# Fitting a nanobody to endoribonuclease YbeY

How can one binder satisfy exposed hydrophobic side chains, acidic groups and a loop's polar backbone at once? This site on endoribonuclease YbeY from Bacillota presents all three. Every structure here, and every judgment that binding rises, falls or holds, is computed rather than measured.

Target: MQVLWTDAQDRFPLPPHLPELMVELATQVAARLSLDKDTELSLAFVDDEEIQRLNLAFRGKDAPTDVLSFANADEDDLPTPPGAPKLLGDIVISLERAHAQAALFGHSLEREVAFLLVHGLLHLAGYDHDVDNSGEMHELTESILSEAGWRR

Starting nanobody: EVQLVESGGGLVEAGGSLRLSCVASGLPIFYLNSAWFRQVPGQEREFVSHIRRFVGSTYYADSVKGRFTISRDNAKNAMYLQMNELKPDDTAVYYCAAVSKARSNLDNPRAFDFWGQGTQVTVSS

Numbering runs sequentially along each chain, without an antibody scheme. Mutations always belong to the binder, and each trial modifies, and is compared with, the best design so far.

## Trial 1: A102S/R103N/S104K/L106N

Problem: In the binder's third binding loop, CDR3, Ala102 touches target Phe70, Arg103 and (faintly) Ser104 touch Ala71, and Leu106 meets Arg59. Is predicted binding worse or better with A102S/R103N/S104K/L106N?

Solution: Better, and all four carry forward. The binder shifts, with Ser102 hydrogen-bonding to target Asp90 and the Phe70 backbone, and Asn103 bonding through its backbone to target Asn72. These bonds may help, though no mutation is isolated.

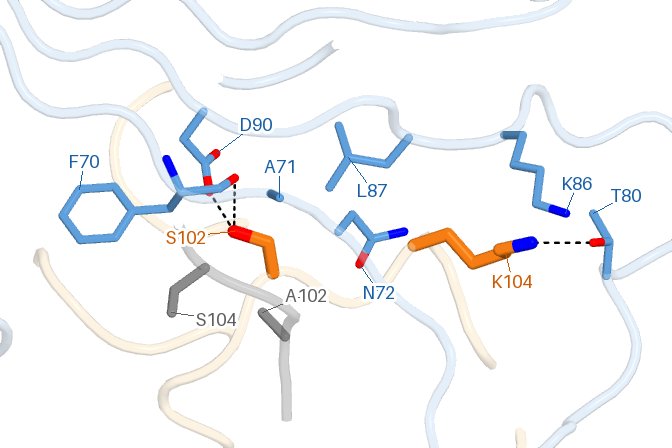
A102S/S104K near target Phe70, Thr80 and Asp90, with old side chains gray, new ones orange and target residues blue. These views use one predicted model apiece and draw its polar contacts as dashes; the text counts only contacts that most of the models share.

## Trial 2: R52W/V55N/N103T/N108F

Problem: Binder Arg52 pairs with target Glu40, Val55 covers Leu4 and Trp5, Asn103 bonds to Asn72, and Asn108 touches Leu78. Would the modelled binder bind better or worse after R52W/V55N/N103T/N108F?

Solution: Far worse, apparently. The pose moves, and the links to target Glu40, Trp5 and Asn72 go. Binder Asn55 bonds to target Ser42 but may be too polar for that strand surface.

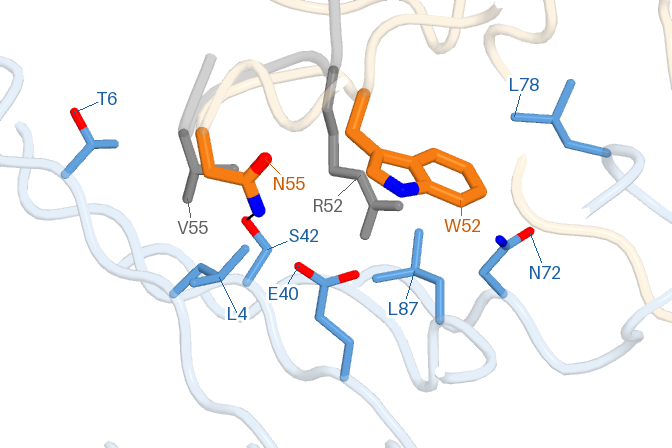
V55N/R52W near target Leu4, Glu40 and Ser42.

## Trial 3: Y31E/R52E/S102W/K104E

Problem: Binder Tyr31, Arg52, Ser102 and Lys104 contact target Glu50, Glu40, Asp90 and Thr80, respectively. Is computed binding gained or reduced with Y31E/R52E/S102W/K104E?

Solution: Greatly reduced. The binder cannot be placed reliably, so its contacts are unknown. Three added carboxylates plausibly repel this acidic site.

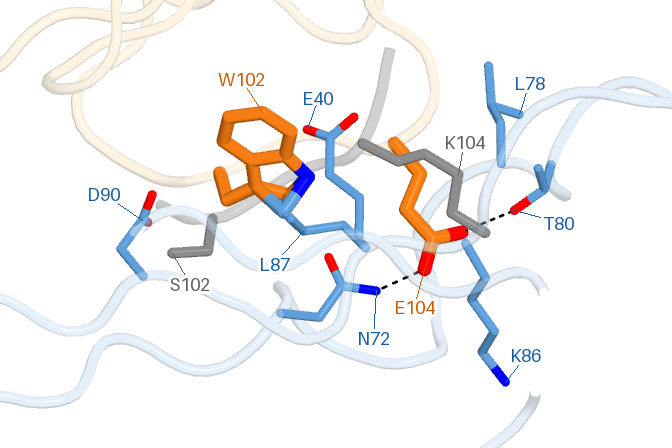
S102W/K104E with target Asn72, Thr80 and Asp90.

## Trial 4: K104S

Problem: Binder Lys104 rests on target Thr80, near the like-charged Lys86. Give a prediction for K104S: tighter, looser, or the same binding?

Solution: Looser. Ser104 bonds to target Arg59 in a shifted pose, and binder Ser102 loses its Phe70 bond. That rearrangement may outweigh any relief from repulsion.

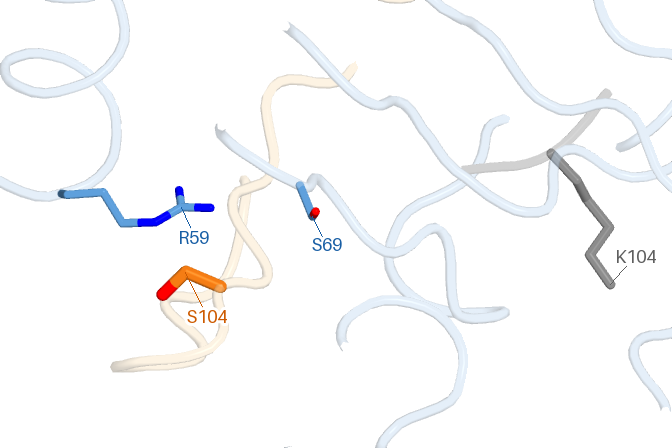
K104S near target Arg59 and Ser69.

## Trial 5: F30G/R52L/K104S/N105D

Problem: Binder Phe30 touches target Ala8 and Glu50, Arg52 pairs with Glu40, Lys104 meets Thr80, and Asn105 grazes Pro81. Can you tell whether predicted binding gets worse or better with F30G/R52L/K104S/N105D?

Solution: Much worse, most likely. Gly30 holds no lasting contact, the salt bridge disappears, and Ser104 moves to target Ser69. Lost packing and the altered pose could both contribute.

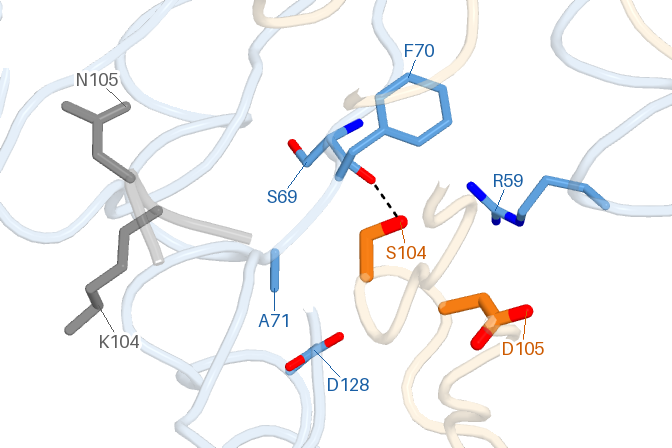
K104S/N105D near target Arg59, Ser69 and Asp128.

## Trial 6: R52L

Problem: Binder Arg52, in CDR2, forms a salt bridge with target Glu40 and leans on Leu87. Is modelled binding worse or better with R52L alone?

Solution: Neither; it is about unchanged, and Arg52 stays. Leu52 only brushes target Leu4, suggesting that the bridge is dispensable, perhaps because pairing charges costs them their water.

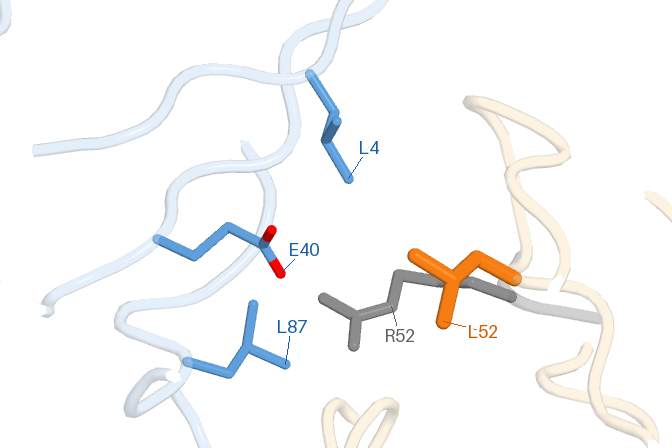
R52L near target Leu4, Glu40 and Leu87.

## Trial 7: N103R

Problem: Binder Asn103 bonds through its backbone to target Asn72. Would you expect better or worse binding after N103R?

Solution: Better, by prediction, and Arg103 is kept. It bonds to the backbone of target Ala73, and its positive charge probably suits this acidic loop.

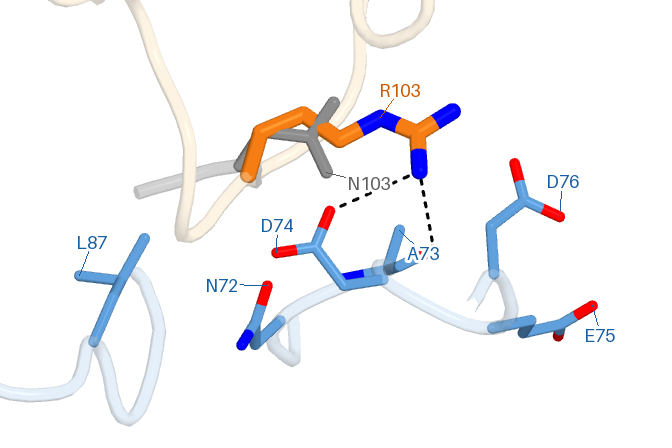
N103R near target Asn72, Ala73 and Glu75.

## Trial 8: Y31E/Y59K/K101W/R110N

Problem: Binder Tyr31, in CDR1, lies along the target helix from Glu50 to Phe58. Binder Tyr59 lacks a stable partner, while Lys101 touches target Ala73 and Arg110 touches Leu78. Is predicted binding gained or reduced with Y31E/Y59K/K101W/R110N?

Solution: Sharply reduced. Glu31 pairs with target Arg53 but sits beside negative Glu50. Trp101 moves onto target Phe58, and binder Ser102 loses its bonds to the target backbone. Repulsion and lost hydrogen bonds may share the blame.

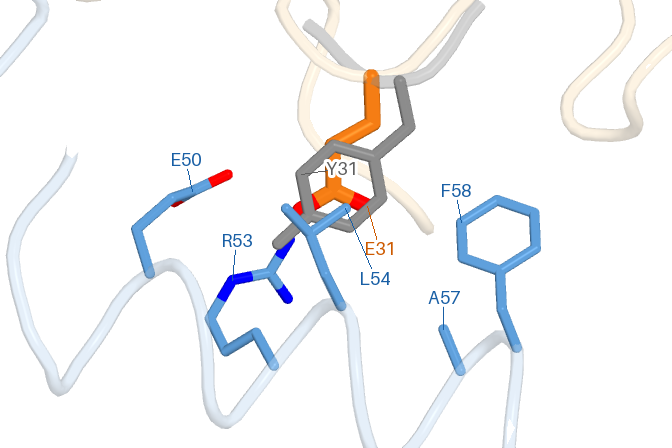
Y31E near target Glu50, Arg53 and Leu54.

## Trial 9: K104S

Problem: With Arg103 in place, binder Lys104 bonds through its backbone to target Asn72. What is the computed verdict on K104S now: tighter, looser, or the same?

Solution: Far looser. Ser104 turns to target Arg59 and Ser69, and binder Ser102 releases the backbone of target Phe70 and Ala73. Again, the shifted pose seems costly.

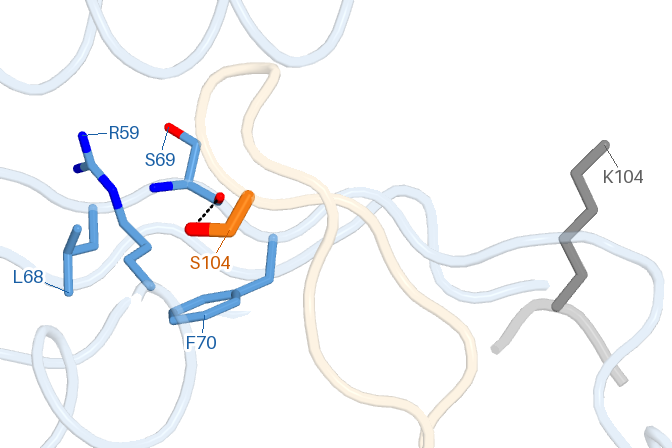
K104S near target Arg59, Ser69 and Phe70.

## Trial 10: K104T

Problem: Binder Lys104 still holds target Asn72. Can you say whether modelled binding gets worse or better with K104T?

Solution: Worse, most likely. The binder shifts, setting Thr104 against target Phe58, Arg59 and Phe70. This packing apparently fails to repay the loss of binder Ser102's bond to Phe70.

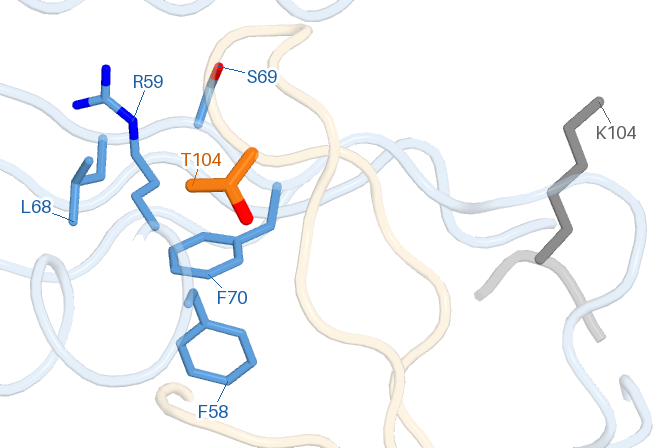
K104T near target Phe58, Arg59 and Phe70.

## Trial 11: R52K/K104S/N106L/R110K

Problem: Binder Arg52, Lys104 and Arg110 contact target Glu40, Asn72 and Leu78, respectively, while Asn106 has no regular partner. Is predicted binding worse or better with R52K/K104S/N106L/R110K?

Solution: Better, and all four carry forward. Lys52 keeps the salt bridge, while Ser104 now bonds to target Asn72, Asp74 and the Leu87 backbone. Since K104S alone hurts, one or more companions presumably let serine settle here; the contacts do not reveal which.

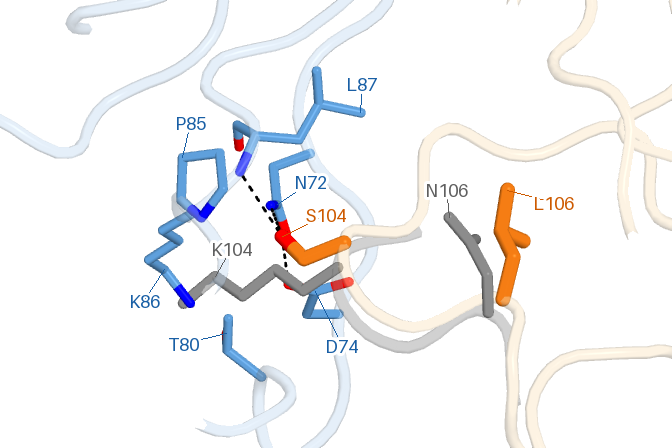
K104S/N106L with target Asn72, Asp74 and Leu87.

## Trial 12: S104Y

Problem: Binder Ser104 hydrogen-bonds to target Asn72, Asp74 and Leu87. Would the modelled binder bind better or worse after S104Y?

Solution: Far worse, apparently. Tyr104 lies against target Thr80, Pro81, Ala84 and Leu87 and bonds to the Pro85 backbone. Serine's network is gone, however, and binder Tyr31 loses its hydrogen bonds to the helix. The ring is probably too bulky for serine's niche.

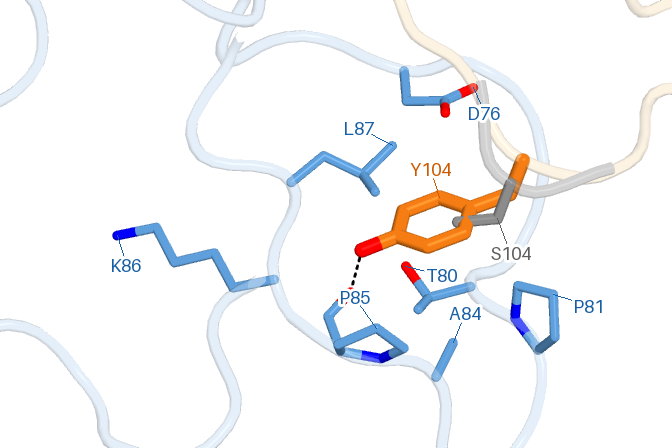
S104Y near target Thr80, Pro81 and Pro85.

## Trial 13: L27D/F54L/N105T/A111N

Problem: Binder Phe54 nestles among target Leu54, Phe70, Asp90 and Val92. Binder Leu27 grazes target Ala57, while Asn105 and Ala111 touch Leu78. Is computed binding gained or reduced with L27D/F54L/N105T/A111N?

Solution: Greatly reduced. The new leucine misses target Leu54 and Phe70, and Thr105 lacks asparagine's bond to the target Pro79 backbone. An underfilled hydrophobic patch is one plausible cause.

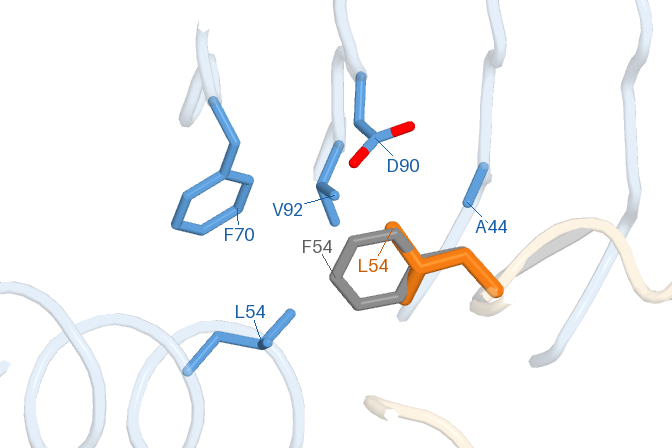
F54L near target Leu54, Phe70 and Val92.

## Trial 14: F30R/V55T/S102P/N105D

Problem: Binder Phe30 touches target Ala8, Val46 and Glu50, and Val55 covers Leu4 through Thr6. Binder Ser102 and Asn105 bond to the target backbone at Phe70 and Pro79. Give a prediction for F30R/V55T/S102P/N105D: tighter, looser, or the same?

Solution: Looser. Arg30 pairs with target Glu50 but approaches positive Arg53, Thr55 loses Trp5, and both of those backbone bonds vanish. Pro102 keeps a bond to target Ala73 but has no hydroxyl, which may contribute.

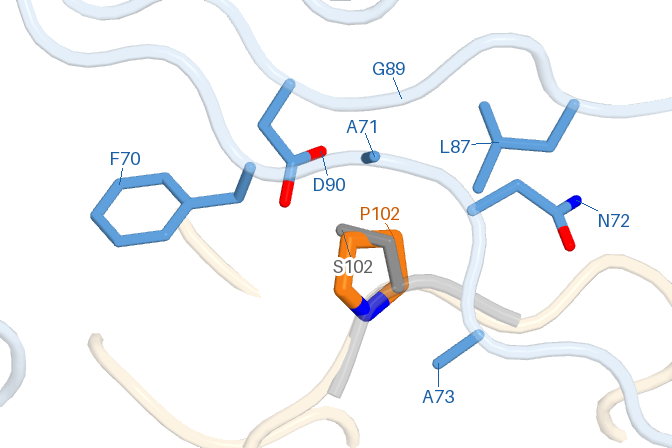
S102P near target Phe70, Ala73 and Asp90.

## Trial 15: K52R/R53Y/R103Y/S104G

Problem: Binder Lys52, Arg53 and Arg103 pair with target Glu40, Asp90 and Glu75, while Ser104 grips the target loop. Can you tell whether predicted binding gets worse or better with K52R/R53Y/R103Y/S104G?

Solution: Much worse, most likely. Arg52 and Tyr53 both engage target Asp90, Tyr103 lies on the loop without a salt bridge, and Gly104 bonds only through its backbone. Losing positive charge and serine's hydroxyl may explain the drop.

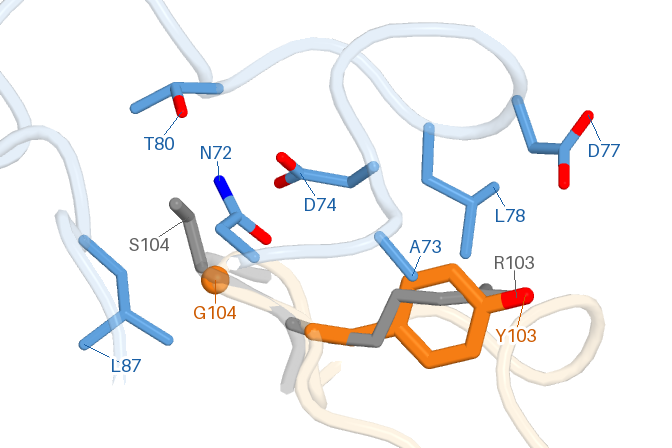
R103Y/S104G near target Asn72, Ala73 and Asp74.

## What this target wants

The best design overall comes from trial 11: EVQLVESGGGLVEAGGSLRLSCVASGLPIFYLNSAWFRQVPGQEREFVSHIKRFVGSTYYADSVKGRFTISRDNAKNAMYLQMNELKPDDTAVYYCAAVSKSRSNLDNPKAFDFWGQGTQVTVSS

It is predicted to bind far better than the start. Because several mutations revert, its net changes are just R52K/A102S/R110K.

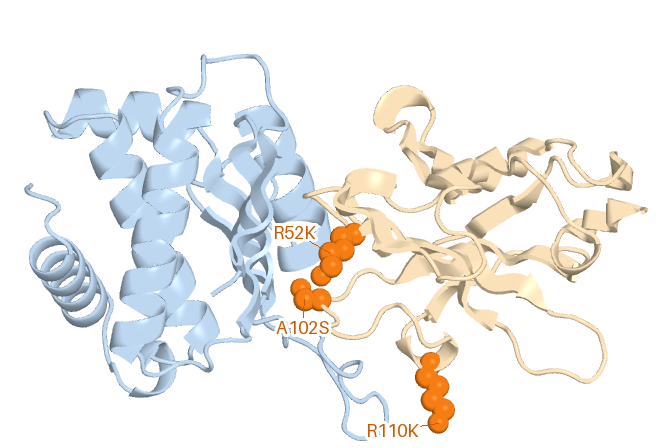
The final complex, with the target pale blue, the binder pale orange and side chains that differ from the start as orange spheres.

The predictions favor aromatic residues at binder positions 30, 31 and 54, against the target's helix and neighboring strands, and a small hydrophobic residue at 55. These preferences are inferred from combined mutations.

Along the target's loop, they favor small hydrogen-bonding side chains in the binder: Ser102, Ser104 and Asn105. Serine at 104 depends on context, since lysine does better without R52K/N106L/R110K. Arginine beats asparagine at 103, and binder Arg53 complements target Asp90, whereas the salt bridge from position 52 appears optional.

They disfavor designs that add acidic groups near the target's carboxylates, put a bulky ring at 104, or pull binder Ser102 away from the target backbone.